# Mutating an antibody against the ATP synthase epsilon chain

The target was a bacterial ATP synthase epsilon chain, a small subunit of the enzyme's central stalk. The binding site lay mostly on its beta strands, where hydrophobic side chains sat among charged ones. All structures and binding changes described here are computational predictions, not experimental observations.

Target sequence: MADKLHFELVSPERLLFSADVETVTVPGAEGDLGILVDHAPLVALLRPGVVEVQAGGKVTARLFVRGGFAQVTPEGLTVLAEEAVDLATVSKADLQDKLKGAEADLAASADDNQRIRAEAQVAAIRQVLEAA

Starting antibody Fv: VH: EVQLLESGGGLVQPGGSLRLSCAASGFTFSDYTMSWVRQAPGKGLEWVSTISDGSIFKYDAESVKGRFTISRDNSKNTLYLQMNSLRAEDTAVYYCAKLVIIVEKYKVTFVLDPWGQGTLVTVSS VL: QSALTQPRSVSGSPGQSVTISCTGTRSDIGGYRILSWYQQHPGKAPKVIIYDDSKRPSGVPDRFSGSKSGNTASLTISGLQAEDEADYYCSARRLLVWLFGGGTKVTVL

Predicted starting complex, target first:
Amino acid sequence: MADKLHFELVSPERLLFSADVETVTVPGAEGDLGILVDHAPLVALLRPGVVEVQAGGKVTARLFVRGGFAQVTPEGLTVLAEEAVDLATVSKADLQDKLKGAEADLAASADDNQRIRAEAQVAAIRQVLEAA
Amino acid sequence: EVQLLESGGGLVQPGGSLRLSCAASGFTFSDYTMSWVRQAPGKGLEWVSTISDGSIFKYDAESVKGRFTISRDNSKNTLYLQMNSLRAEDTAVYYCAKLVIIVEKYKVTFVLDPWGQGTLVTVSS
Amino acid sequence: QSALTQPRSVSGSPGQSVTISCTGTRSDIGGYRILSWYQQHPGKAPKVIIYDDSKRPSGVPDRFSGSKSGNTASLTISGLQAEDEADYYCSARRLLVWLFGGGTKVTVL
């Protein structure tokens, strides 16, 4: 009843989420994990995907994450993500414009280093668009 | 170099109000969570309130809930504490402090660093 | 009424060691939190000297050491020096809520 899951999401030096919630689903490298209060301790590496937060029986936040881990302790759940995007505030139009720019950079790539970076950027933007 | 400068303290009667300010410089203020911590004369540290960088996440100590309101203006690099219905036990030096996030292996640790020099609030009849 | 209990004072002679304890109650914390220690010289702002139970920020001398066993954390100052005379606070955190111990005054004799 009064026990809620303490959930924090950080992206290196920034705090992106901090509240008591009911359930968090995290994209673990070995499969999605549903975390509730009193979950057993664990550390899981993340795959690119969506952290989904539920409170009051509803999804209240969806955050795309890439690179990092989820850690459960008796004190709660902490997600560290090298890249994190709150899907409620991201603009699809801005992302589509960025995708066009990244695709143009890929088409204009002059060497393998430029091509590899441009391909990675295109893939990252598409992942966020698919999740949005 | 990070600097935090509190102001707005003074003498006030019980039931009165004050607004404290904390001017921040030397870092990108809008990226950081901030806290107020107070210290009554001759006493220990007591956390008062915390606000996230976008003001979405706010926490207040039970002793001040409903009377104190933390806020910030990121365009002015300033943290505020509005204190209403002041009581004698609110007499203290009020410090603002910056949240630092330390990441190591599979651990994330929060600490308060640095702190300002504080501003004195005296509530006396 | 702090959830974290510290002795009011400890003292030692220069060159000796002093240890400050910080004990939390299980029911107040709901498990173990990462503890930190803050130093405050008279008239000055506090400064963090230990985080994650035992780690030192850059610039903190290695004569300061921290440890934790069960629900008790300890700060040890070895090779005590006059400038170590200050108040010391343990701290615990849950989300963006902070708890401080009552503080311990270290006196250098």

Numbering runs sequentially along each chain. At the start, the heavy-chain CDR-H3 loop covered target V10, L15, V43, F69 and L80. Heavy-chain D31 and D53 formed salt bridges with target R14, and light-chain R93 formed one with target E8.

## Heavy-chain D31->E

Heavy-chain D31->E left predicted affinity about the same and was not kept. In CDR-H1, aspartate had formed a salt bridge with target R14. The longer glutamate still rested against R14, but lost the bridge and brought its negative charge near target E13.

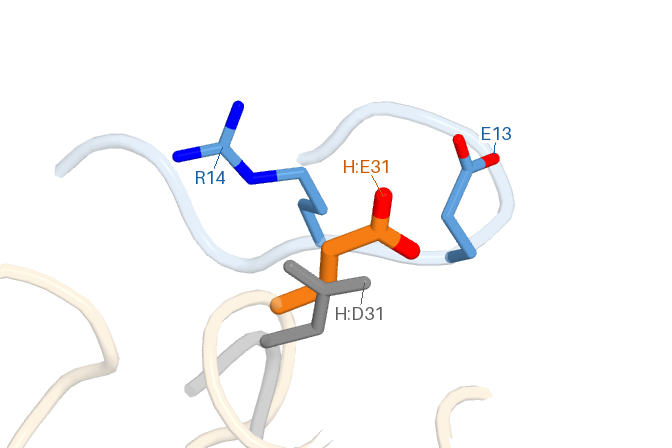
Heavy-chain D31->E beside target E13 and R14, with the old side chain gray, the new one orange and target residues blue. In every panel, a dashed line is a polar contact in that particular model; the description keeps to bonds found in a majority of the models.

## Heavy-chain Y59->F and F110->L

Pairing heavy-chain Y59->F with F110->L was expected to reduce affinity sharply. Y59 had hydrogen-bonded to the backbone of target S18, while F110 lay against target E8, V10 and L15. The candidate could not be placed reliably on the target. The missing hydroxyl, the smaller side chain at 110, or both could have been responsible.

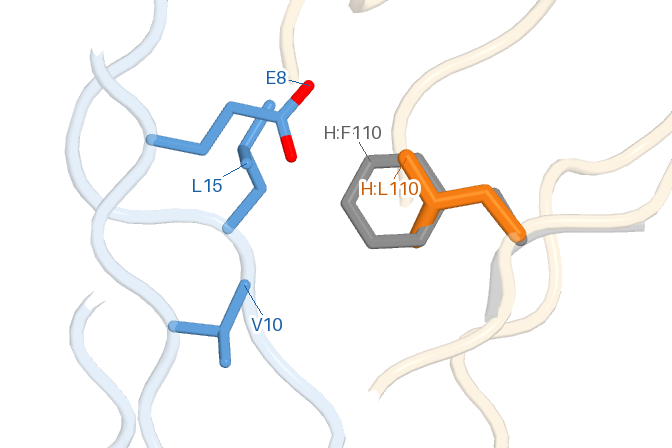
Heavy-chain F110->L, overlaid on the earlier pose, with target E8, V10 and L15.

## Heavy-chain I101->Y

With heavy-chain I101->Y, the antibody was far less likely to bind, by the model. This CDR-H3 isoleucine had nestled against target V10, R14 and L15, and no convincing complex emerged with tyrosine. The ring was probably too bulky for the space.

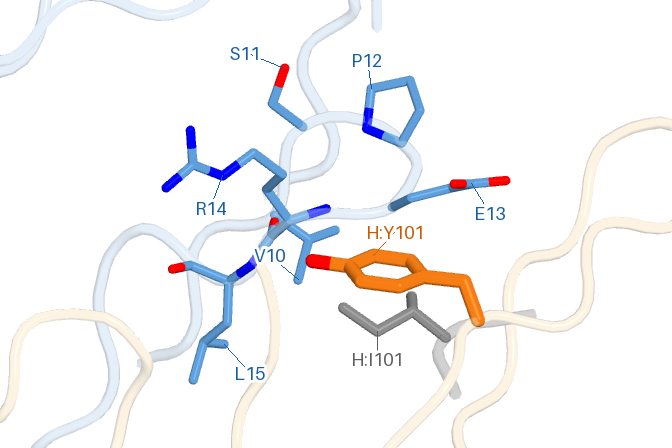
Heavy-chain I101->Y, overlaid on the earlier pose, with target V10 through L15.

## Light-chain L95->H

Light-chain L95->H was expected to reduce affinity. In CDR-L3, leucine had touched target H6, E8 and A19. Histidine hydrogen-bonded to target H6, E8, S18 and D20 and lay against H6, F7 and A19, while light-chain L96 lost contact with target S18. The new bonds may not have repaid the cost of stripping water from polar groups.

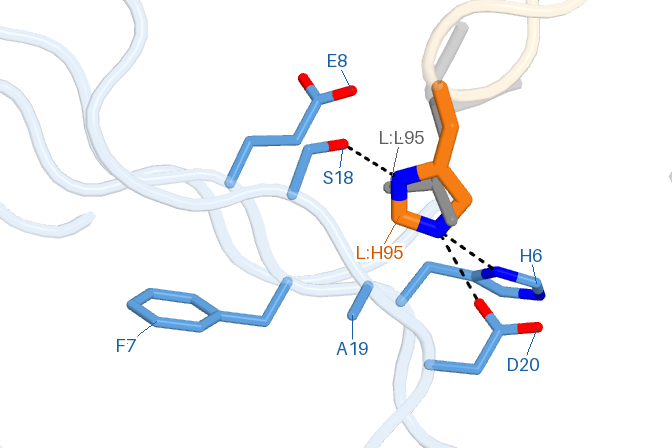
Light-chain L95->H among target H6, F7, E8, S18, A19 and D20.

## Heavy-chain F110->M and light-chain I34->M

Combining heavy-chain F110->M with light-chain I34->M made little difference to predicted binding, and neither was kept. Of the phenylalanine's partners, M110 retained only target L15. Light-chain position 34 had no stable contact before or after, although light-chain Y32 gained contacts with target T73 and P74. A long, flexible hydrophobic side chain could apparently stand in for the ring, unless those gains masked a loss.

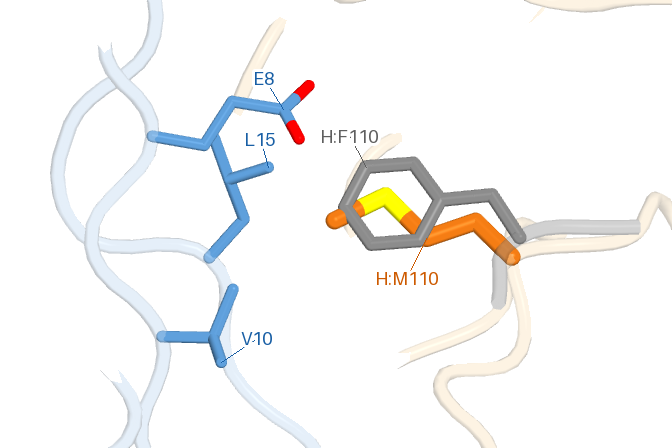
Heavy-chain F110->M with target E8, V10 and L15.

## Heavy-chain F110->G

Heavy-chain F110->G made binding much less likely, by the model. Glycine removed the side chain that had covered target E8, V10 and L15, and the antibody's placement became uncertain. Together with the methionine result, this suggested that the position needed hydrophobic bulk, although glycine may also have loosened the loop.

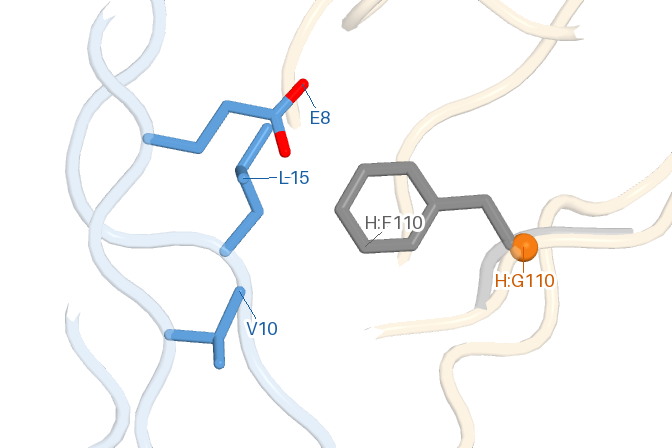
Heavy-chain F110->G, overlaid on the earlier pose, with target E8, V10 and L15.

## Heavy-chain T33->W

Heavy-chain T33->W was expected to reduce affinity greatly. The small CDR-H1 threonine had only grazed target L15, and tryptophan yielded no dependable binding arrangement. A light contact need not mean spare room, and the large indole may have crowded its neighbors.

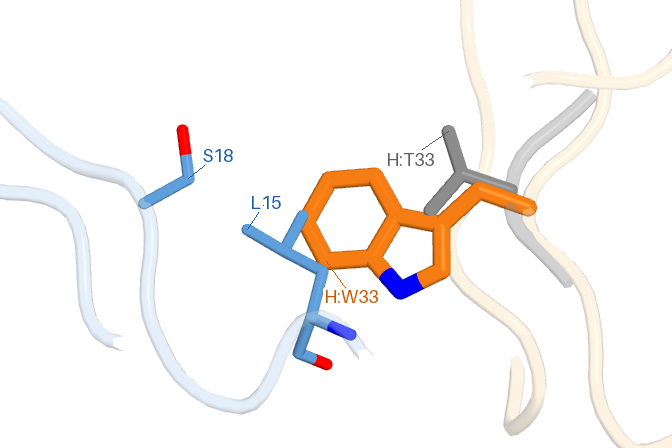
Heavy-chain T33->W, overlaid on the earlier pose, with target L15 and S18.

## Heavy-chain D53->Q and light-chain R33->N

The candidate carrying heavy-chain D53->Q and light-chain R33->N was far less likely to bind, by the model. D53 had formed a salt bridge with target R14, and R33 had leaned on target E75. Each mutation removed a charge complementary to the target, but with both made together and no trustworthy pose, their effects could not be separated.

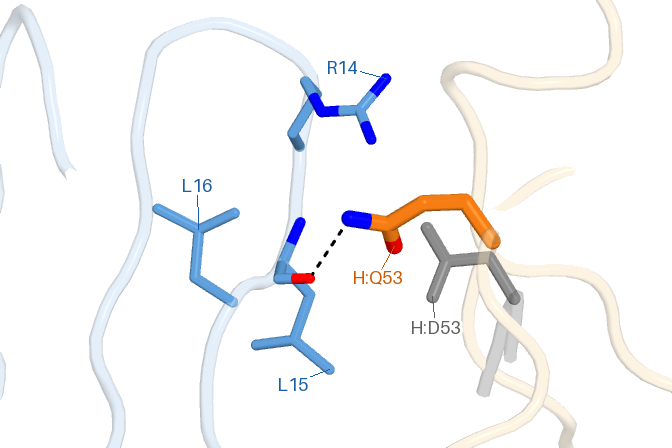
Heavy-chain D53->Q beside target R14, L15 and L16.

## Light-chain I34->N

Predicted affinity held about level with light-chain I34->N, which was not carried forward. Neither side chain at this CDR-L1 position engaged the target consistently. Light-chain Y32 picked up a contact with target T73, without evident benefit.

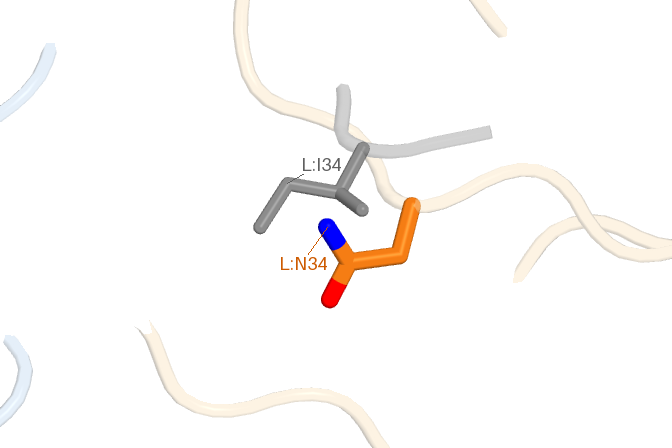
Light-chain I34->N, with no target residue close enough to draw.

## Heavy-chain Y32->W and light-chain L95->A

Together, heavy-chain Y32->W and light-chain L95->A were expected to reduce affinity steeply. Y32 had hydrogen-bonded to target E13, and L95 had fitted against target H6, E8 and A19. The new complex was too uncertain to interpret. Tryptophan lacks tyrosine's hydroxyl and alanine covers less surface than leucine, so either could have contributed.

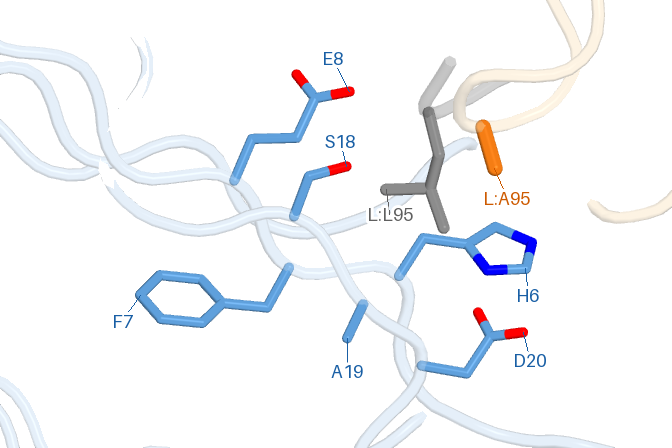
Light-chain L95->A, overlaid on the earlier pose, with target H6 through E8 and S18 through D20.

## Heavy-chain D31->G and light-chain R33->G

Heavy-chain D31->G with light-chain R33->G left the antibody much less likely to bind, by the model. The side chains facing target R14 and E75, respectively, were gone, and no reliable pose was found. Since D31->E had lost its salt bridge at little cost, lost packing, the missing arginine or floppier loops seemed likelier explanations.

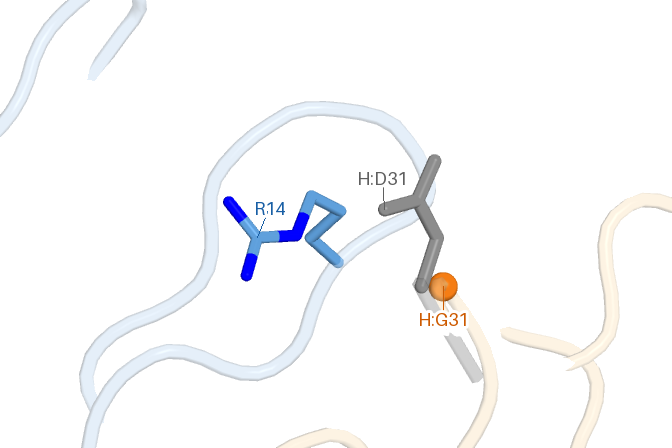
Heavy-chain D31->G beside target R14.

## Heavy-chain Y32->K

Heavy-chain Y32->K was expected to enhance affinity, and this candidate replaced the starting antibody as the best design so far. Tyrosine's hydrogen bond to target E13 became a salt bridge, and heavy-chain I101 also gained contact with E13. A flexible, positive side chain plausibly suited this acidic loop residue better than a neutral hydroxyl did.

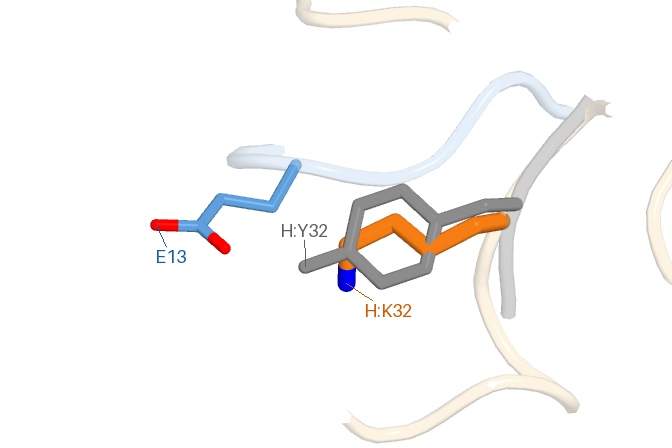
Heavy-chain Y32->K beside target E13.

## Light-chain I29->V

Added to the design carrying heavy-chain K32, light-chain I29->V left expected affinity essentially unchanged and was dropped. Neither residue made lasting contact with the target. Heavy-chain I101 lost its new contact with target E13, suggesting that this contact mattered little.

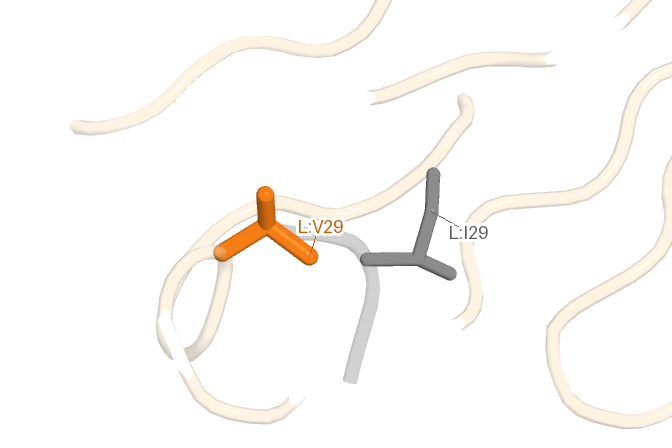
Light-chain I29->V, with the earlier antibody overlaid on the new pose and no target residue near enough to draw.

## Heavy-chain G54->N and light-chain G30->R

Heavy-chain G54->N plus light-chain G30->R made binding more likely, by the model, and both joined the best design so far. Neither glycine had held a stable target contact. N54, in CDR-H2, still had none, while R30, in CDR-L1, only brushed target D3. Light-chain R94 lost a salt bridge that it had made with target D20 in the preceding best design.

These contacts did not explain the gain. Attraction to target D3 or stiffer loops might have helped, but neither mutation was tested alone.

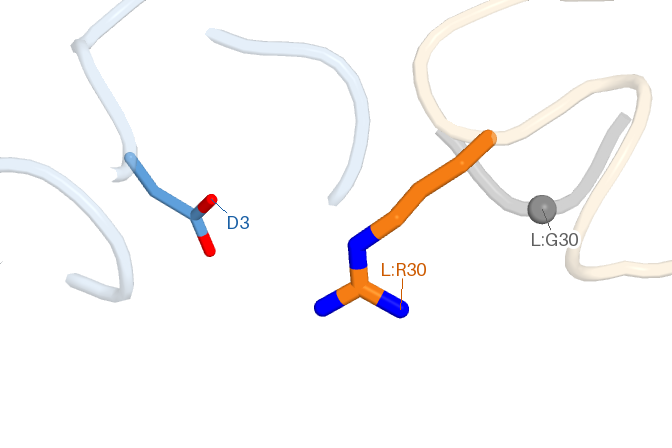
Light-chain G30->R beside target D3.

## Heavy-chain D31->E

Tried on the updated design, heavy-chain D31->E again had no clear effect on predicted affinity, so aspartate stayed. As before, glutamate kept the packing against target R14 without the salt bridge.

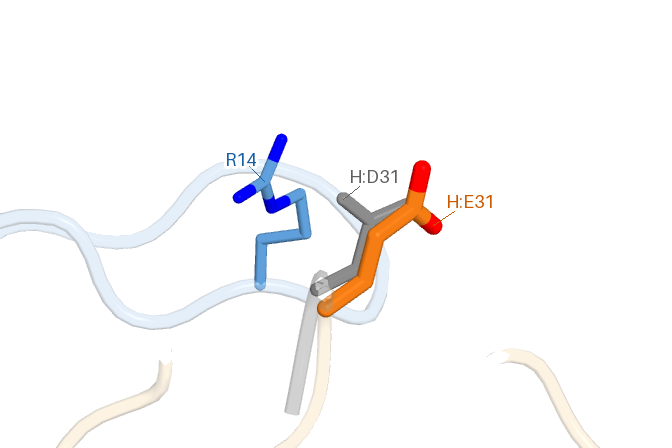
Heavy-chain D31->E beside target R14.

## Heavy-chain F57->Y

The heavy-chain F57->Y candidate was about as likely to bind as the best design so far, by the model, and was set aside. The CDR-H2 ring stayed on target F17 and S18 but lost A19. Heavy-chain Y59 gained a hydrogen bond to target S18, while heavy-chain I101 lost contact with target L15, possibly an even trade.

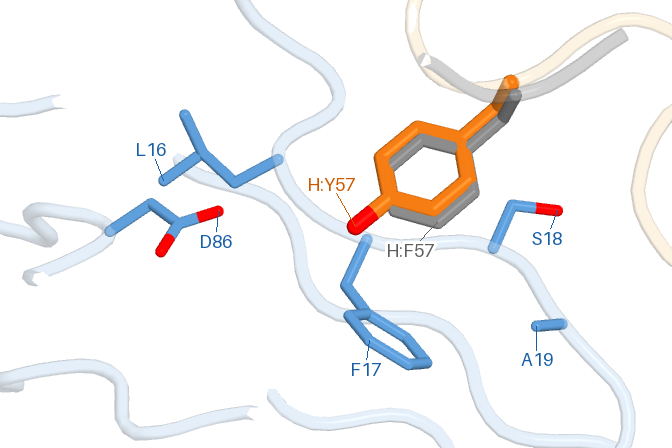
Heavy-chain F57->Y with target L16, F17, S18, A19 and D86.

## Heavy-chain K107->T and light-chain D53->V

Heavy-chain K107->T with light-chain D53->V was expected to leave affinity much as it was, and neither was adopted. Lysine and threonine alike only skimmed target F69, and the CDR-L2 position had no consistent contact with either side chain.

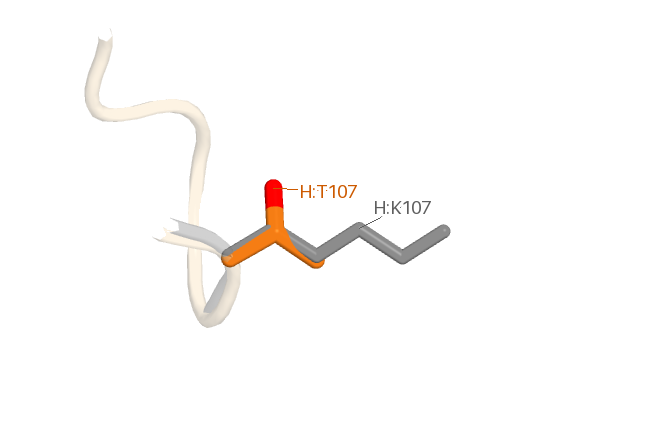
Heavy-chain K107->T, with no target residue close enough to draw.

## The final design

The best design overall carried heavy-chain Y32->K and G54->N and light-chain G30->R. It was expected to bind far more strongly than the starting antibody, and its interface was predicted with confidence.

Final sequence: VH: EVQLLESGGGLVQPGGSLRLSCAASGFTFSDKTMSWVRQAPGKGLEWVSTISDNSIFKYDAESVKGRFTISRDNSKNTLYLQMNSLRAEDTAVYYCAKLVIIVEKYKVTFVLDPWGQGTLVTVSS VL: QSALTQPRSVSGSPGQSVTISCTGTRSDIRGYRILSWYQQHPGKAPKVIIYDDSKRPSGVPDRFSGSKSGNTASLTISGLQAEDEADYYCSARRLLVWLFGGGTKVTVL

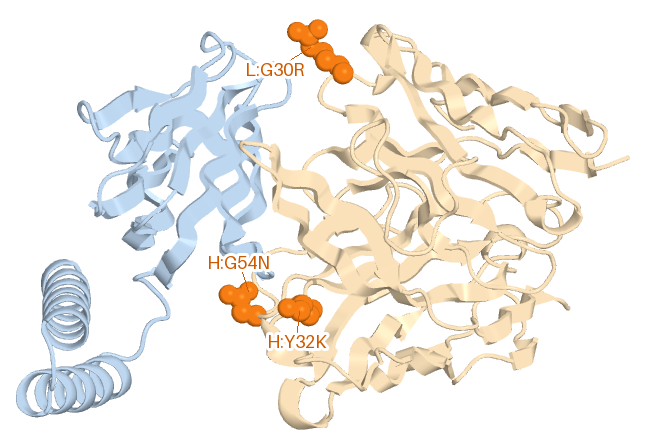
The final complex, with the target pale blue, the antibody pale orange and the mutated side chains as orange spheres.

## What this target wants from a binder

The predictions favored a closely fitted hydrophobic center over target V10 and L15, with isoleucine rather than tyrosine at heavy-chain 101 and phenylalanine, or perhaps methionine, at 110. Heavy-chain V103, Y106 and V108, never varied, extended this surface across target V43, F69, T78 and L80. Either aromatic ring tried at heavy-chain 57 suited target F17, while light-chain 95 did better with leucine than histidine beside target H6.

Around that center, the predictions favored complementary charges: heavy-chain D31 and D53 at target R14, light-chain R93 at target E8, and light-chain R33 by target E75. Lysine was preferred at heavy-chain 32, although its bridge to target E13 was not among the final design's contacts. Heavy-chain N54 and light-chain R30 were supported only as a pair.

The model disfavored large rings at heavy-chain 33 and 101, removal of the side chain at heavy-chain 110, and paired losses of charges facing the target. Extra hydrogen bonds alone were no assurance of better predicted binding.